Fitting a minibinder to a YezG family immunity protein

How does a small protein grip a surface where charged and oily groups sit side by side? On this YezG family immunity protein from Xanthomonas, a strand offers backbone hydrogen bonds, flanked by lysines, acids and a few hydrophobic side chains. Burying a charge costs hydration, so each contact is a trade. Nobody has measured binding here; every structure and outcome is a computed prediction.

The target: MKSDNEIYNEIASILVDAAPADAEKLKINAEMKHGDDHCKSVYYYENKDGHEDWFIPNGKDINEKIMDLLIDLRRYFRLNNLFKDGSPWVAISMVIDINKSKVYSDFFYE

The starting binder, 72 residues long: MKRLDDGKAEVSLWELREGPERFEADVLVKENGKLKAIVINVVAEDEEDAEEYVKEILEDYYGEEVELVIVN

Backbone model:
């Protein structure tokens, strides 16, 4: 089973390869509720001038791969008893700072 | 399969991918006067169930306060 850090890094790698070429930061907001049967994703990028806009990742099956990785991440949390009060998070926000090679994540509960 | 044209949003299922129970919809939504694209991936038994589920998800997340824009 992949660790949480391996999952964050894999998501970041996929998105960096699929994002606009001038991006310096990427953001993903993904909402899944409590099941593994849907994922609503919104992606944003920010360039060096501070311009922010949405994008659709460029590539085959990117969003499906991201959903599968998020399902795996929630499984990792479940198996390691990492959920707040035992209830799964319903959404995640990730920020990828490309220049610093840093990934930041926040989890949202109902 | 038909595109929805309700004057508020366009939901296009991308070409249905071969594979069990996975579907993807790209949706344009208008929030606070600005357009953005969202992606909805669903698990469903077939295209008809997927389209219905995507509509339910859009209703749940965006309700009546978000103007959904149809784009050809």
């Amino acid at each position: 089973m992949k660790s949480d850090n391996e999952i964050y890094n894999e998501i970041a790698s996929i998105l960096v390869d699929a994002a606009p070429a001038d991006a310096e930061k990427l953001k993903i907001n993904a909402e899944m509720k409590h099941g593994d049967d849907h994922c609503k994703s919104v992606y944003y990028y920010e360039n060096k001038d501070g311009h922010e806009d949405w994008f659709i990742p460029n590539g085959k099956d990117i969003n499906e791969k991201i959903m599968d990785l998020l399902i795996d991440l929630r499984r990792y949390f479940r198996l390691n008893n990492l959920f707040k009060d035992g209830s799964p998070w319903v959404a995640i926000s990730m920020v990828i700072d490309i220049n610093k090679s840093k990934v930041y994540s926040d989890f949202f509960y109902e | 399969m038909k595109r929805l044209d309700d004057g508020k949003a366009e939901v296009s299922l991308w070409e249905l991918r071969e594979g069990p129970e996975r579907f993807e919809a790209d949706v344009l939504v208008k929030e606070n006067g600005k357009l953005k694209a969202i992606v909805i991936n669903v698990v469903a038994e077939d295209e008809e169930d997927a389209e219905e589920y995507v509509k339910e998800i859009l209703e749940d997340y965006y309700g009546e306060e978000v103007e959904l824009v149809i784009v050809n």

The binder's third strand pairs with the target's backbone at Asp37, Cys39 and Ser41. Its helix lies by target Lys33, His38 and Lys40, and its second strand meets target Asn63, Glu64 and Asp68. Each step edits the incumbent, the best binder so far.

We begin with Arg17Leu/Val42Ile, which is computed to be about neutral. Binder position 17, in a loop, has no lasting contact either way, and strand position 42 only grazes target Asp37 and His38. The start remains the incumbent.

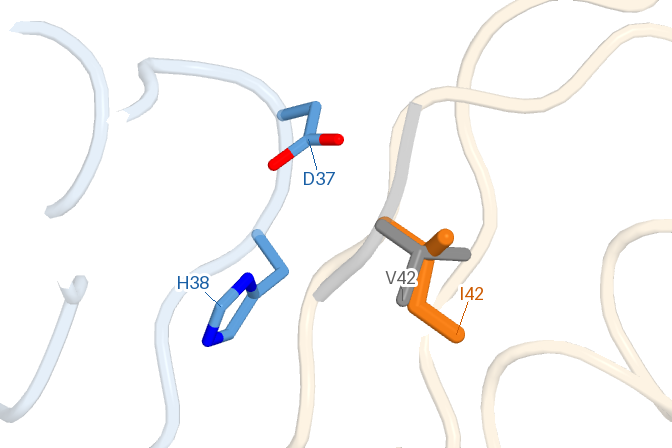
Val42Ile beside target Asp37 and His38, with the old side chain gray, the new one orange and target residues blue. Dashes in these pictures mark polar contacts in a single prediction; only those that persist from model to model count as bonds in the text.

Val43Tyr/Asp60Gln is computed to be unfavorable. The new tyrosine keeps the backbone bond to target Asp37 and reaches target Met67, but the glutamine gives up the helix's salt bridge to target Lys33. That loss may outweigh the added packing, though neither edit is tested alone.

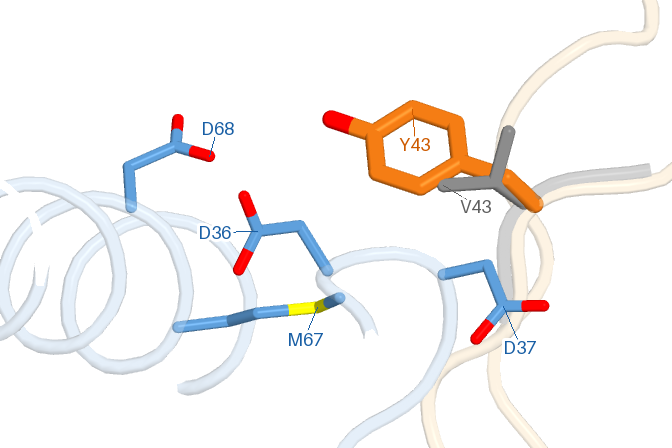
Val43Tyr with target Asp36, Asp37, Met67 and Asp68.

For Arg17Lys/Ile40Thr/Val42Tyr, the computed effect is strongly unfavorable, and no reliable complex emerges. In the incumbent, binder Ile40 rests against target Lys40. A smaller, polar threonine might cover that lysine poorly, or the tyrosine might crowd the paired strands.

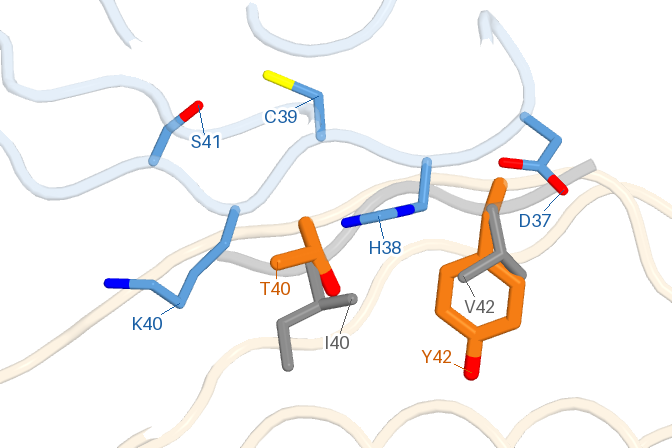
Ile40Thr and Val42Tyr laid onto the incumbent's pose, beside target Asp37 through Ser41.

Arg17Lys/Glu24Asp/Asn41Arg is computed to be very unfavorable, again leaving the placement uncertain. Binder Glu24 and Asn41 both touch target Asn63 in the incumbent. Shortening one and making the other long and charged could disturb that shared contact.

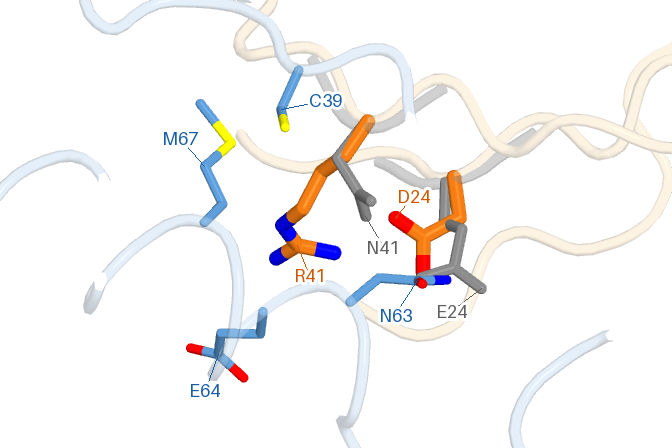
Asn41Arg and Glu24Asp near target Cys39, Asn63, Glu64 and Met67.

Ala37Val makes little computed difference. Both side chains lie against target Trp54 and Ile56, so the extra carbons find no new partner. We keep alanine.

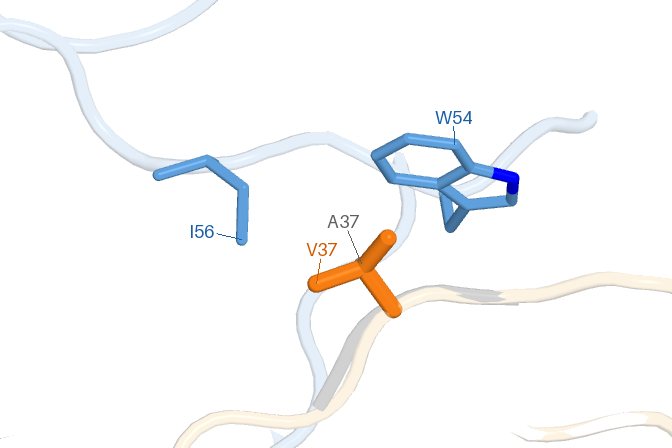
Ala37Val against target Trp54 and Ile56.

Asp26Lys/Tyr53Glu also comes out roughly even in the computation. Binder position 26 just brushes target Ile56 with either charge. On the helix, glutamate loses the tyrosine's packing and hydrogen bonds with target Asp37 and His38, and puts a like charge near that aspartate. The contacts do not explain why this is tolerated, and the incumbent stands.

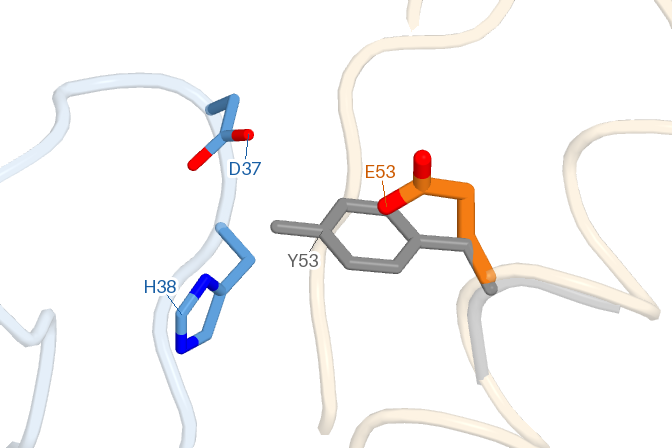
Tyr53Glu beside target Asp37 and His38.

With Val39Ile, the computed effect is negligible. Isoleucine keeps the backbone bond to target Ser41 and the contact with Asn63, and extends to target Tyr43 and Ile56. Touching more residues brings no evident benefit, so valine stays.

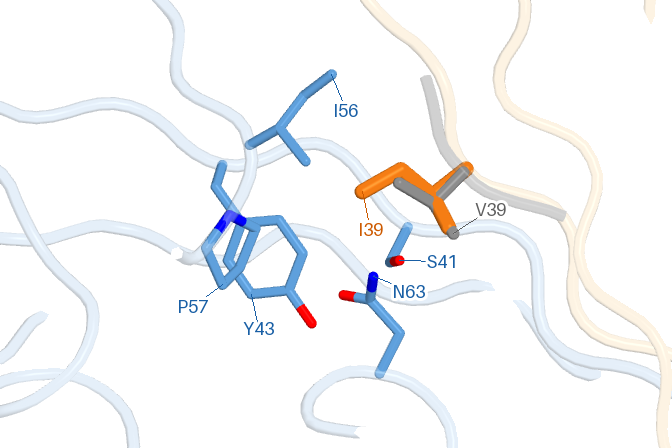
Val39Ile among target Ser41, Tyr43, Ile56, Pro57 and Asn63.

Glu24Tyr is computed to be favorable and becomes the incumbent. This second-strand position gives up a hydrogen bond to target Asn63, while the ring lies against both Asn63 and target Lys60. Binder Trp14 and Leu16 also meet that lysine, though binder Tyr61 loses its hydrogen bond to target His38. Plausibly, covering the lysine's hydrocarbon stem is worth more than exposed polar bonds.

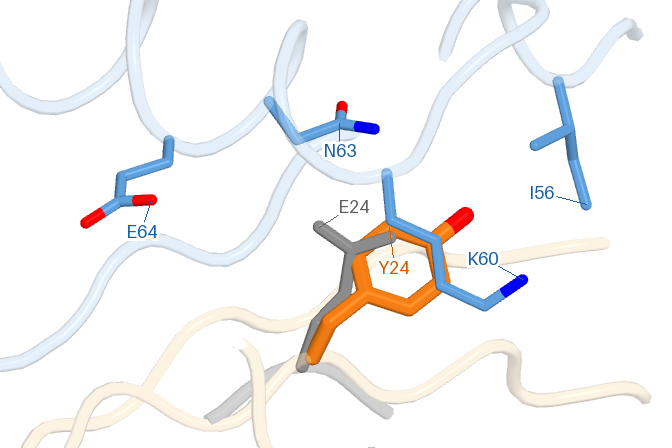
Glu24Tyr with target Ile56, Lys60, Asn63 and Glu64.

Next comes Ile57Asn, computed to be strongly unfavorable, with no dependable binding mode. The helix's isoleucine sits against target His38 and Lys40. A polar amide probably cannot replace that nonpolar support, and it may also loosen the binder's own fold.

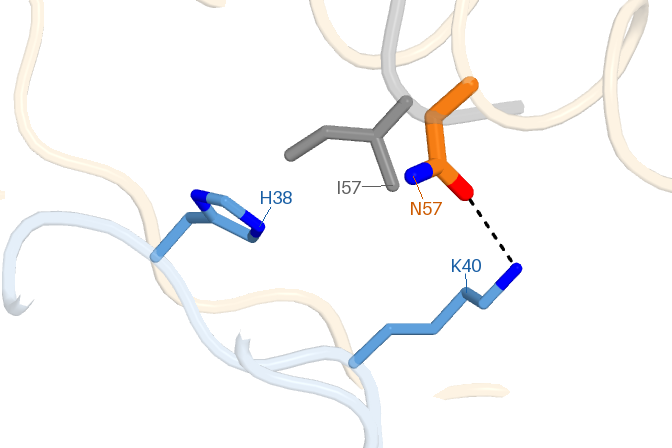
Ile57Asn beside target His38 and Lys40.

The computed result of Asn41Met/Ile57Tyr is unfavorable. Methionine keeps the backbone bond to target Cys39 but trades target Asn63 for Asp37 and His38. Tyrosine still touches target His38 and Lys40, yet binder Ile40 loses Lys40, and binder Tyr24 leaves target Lys60. The larger side chains may displace their neighbors.

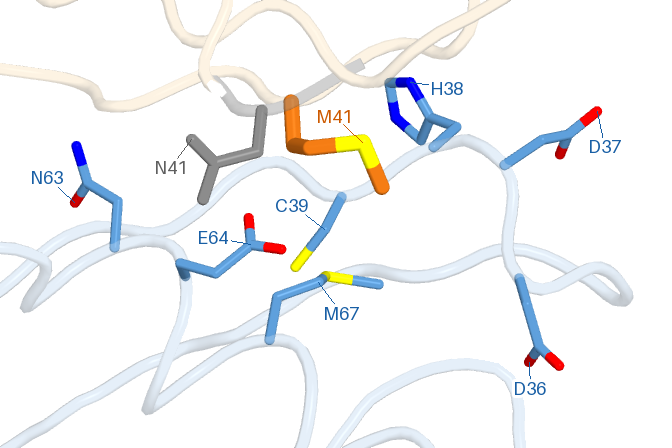
Asn41Met among target Asp36 through Cys39, Asn63, Glu64 and Met67.

Ile38Asp/Ile40Met/Val42Ile is computed to be unfavorable. The aspartate forms a salt bridge with target Lys40 but drops the contact with target Val42, and binder Lys36 ends up near the positive charge of Lys40. The other two positions keep their partners. An exposed ion pair may be poor payment for lost hydrophobic packing.

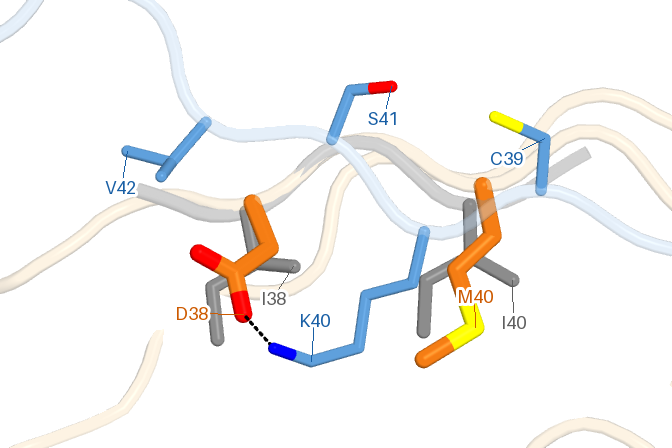
Ile38Asp and Ile40Met along target Cys39, Lys40, Ser41 and Val42.

Lys36Ile/Tyr53Phe is computed to be favorable, and both edits carry forward. Binder position 36 moves from target Val42 to Trp54, a natural partner for isoleucine. Phenylalanine still lies on target Asp37 and His38 without the tyrosine's hydrogen bonds. Those bonds appear dispensable, although we cannot divide the credit.

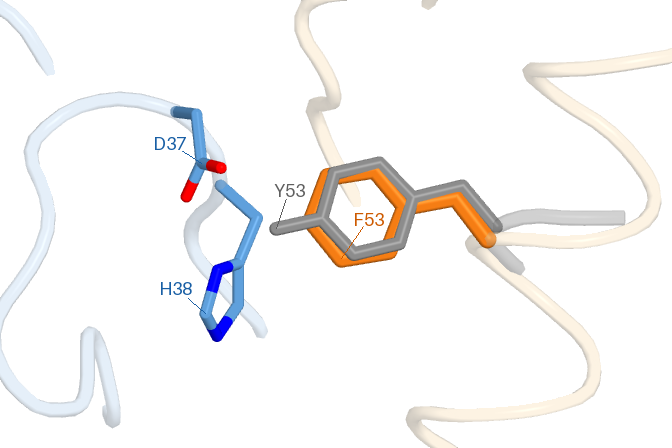
Tyr53Phe against target Asp37 and His38.

For Leu28Val/Phe53His, the computation is unfavorable. Valine loses a faint touch on target Trp54, and histidine no longer holds against target Asp37 and His38. Losing the ring's packing could matter, but glutamate was tolerated here earlier, so that explanation is incomplete.

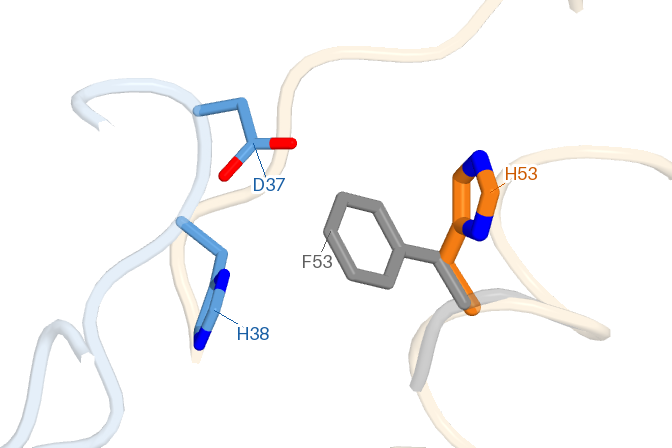
Phe53His near target Asp37 and His38.

Leu16Gly/Ala37Gly is computed to be favorable, giving a new incumbent. Both positions lose packing: the loop residue on target Glu64, the strand residue on target Trp54 and Ile56. Meanwhile binder Arg17 and Glu18 gain hydrogen bonds involving backbone with target Glu64, as binder Arg22 loses its salt bridge there. Perhaps glycine lets the loop settle closer.

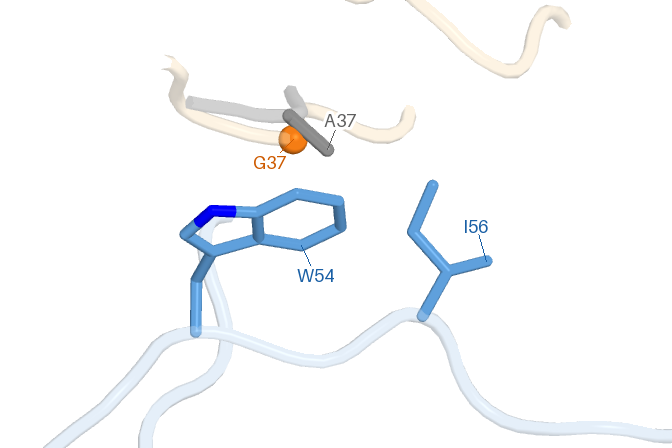
Ala37Gly beside target Trp54 and Ile56.

Glu18Leu/Leu28Val/Ile38Tyr is computed to be favorable, and all three edits are kept. Leucine removes a negative charge beside target Glu64, retains the hydrogen bond and spreads across target Asp61, Glu64 and Lys65. Tyrosine covers target Lys40 and Val42 as isoleucine did, while valine lets go of target Trp54. Relief of repulsion is a likely contributor. Leu28Val has now appeared with both outcomes, so its own effect is unclear.

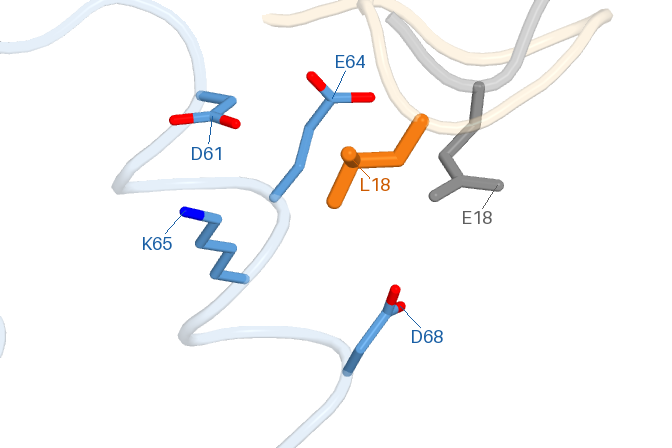
Glu18Leu with target Asp61, Glu64, Lys65 and Asp68.

Arg17Glu/Ile40Arg/Asp60Leu is computed to be severely unfavorable, and the complex cannot be placed with confidence. Binder Arg17 sits near target Lys60, so an acid there looks reasonable, and binder Asp60 now scarcely reaches target Lys33. Arginine at binder position 40, however, would face target Lys40 with a like charge, making it a plausible culprit.

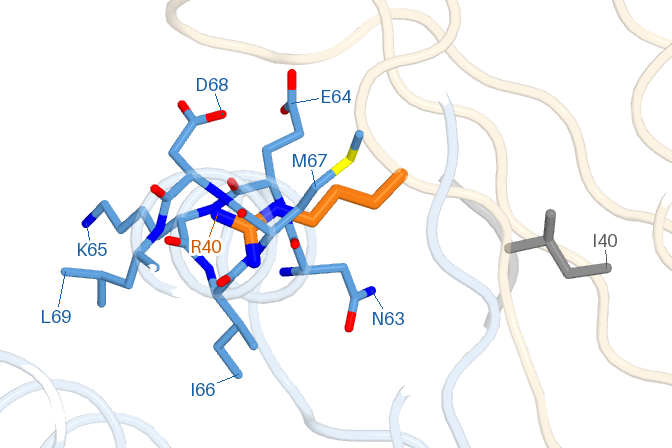
Ile40Arg laid onto the incumbent's pose, with target Asn63 through Leu69 drawn.

Arg17Lys/Leu35Phe/Ile40Leu is computed to be unfavorable. The lysine shifts from target Lys60 to Asp61, and phenylalanine preserves the hydrogen bond to target Trp54. Leucine still touches target Lys40, but binder Ile57 no longer does, suggesting that this cluster is sensitive to shape.

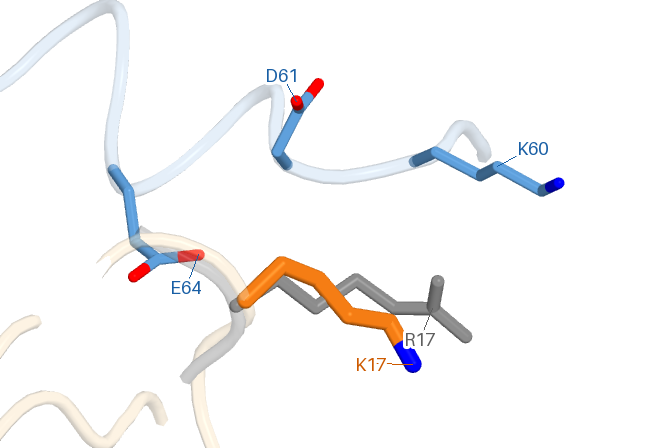
Arg17Lys with target Lys60, Asp61 and Glu64.

The best design overall carries Leu16Gly/Glu18Leu/Glu24Tyr/Leu28Val/Lys36Ile/Ala37Gly/Ile38Tyr/Tyr53Phe. It is computed to be far more favorable than the start, with a confidently predicted interface.

Its sequence: MKRLDDGKAEVSLWEGRLGPERFYADVVVKENGKLIGYVINVVAEDEEDAEEFVKEILEDYYGEEVELVIVN

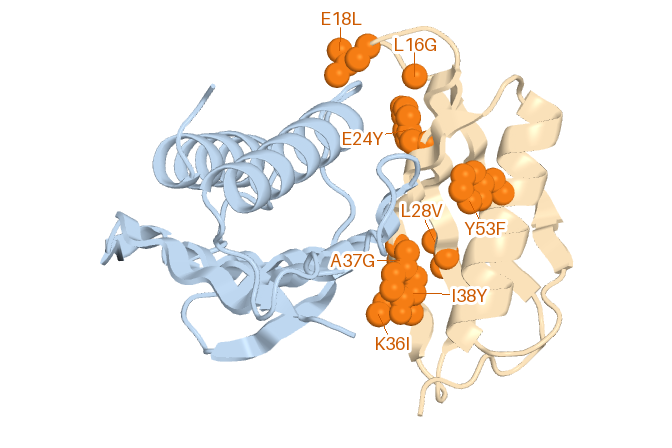
The whole final complex, with the target pale blue, the binder pale orange and side chains that differ from the start as orange spheres.

So what does this target want? The predictions favor a paired strand, with binder Val39, Asn41 and Val43 bonding to the backbone of target Ser41, Cys39 and Asp37. Around it, they favor nonpolar cover for target Lys40 and His38 from binder Tyr38, Ile40, Phe53, Ile57 and Tyr61, and isoleucine at binder position 36 against target Val42 and Trp54.

Toward the target's helix, they favor a binder loop with glycine at 16 and an uncharged leucine at 18, while binder Arg22 pairs with target Asp68. Tyrosine at binder position 24 is the one gain shown by a single edit, although its contacts fade in the final model.

The clearest thing to avoid is a small polar residue at binder position 57. More tentatively, since these edits came in groups, the predictions disfavor replacing binder Ile40, enlarging binder Asn41, or trading the packing at binder position 38 for a salt bridge.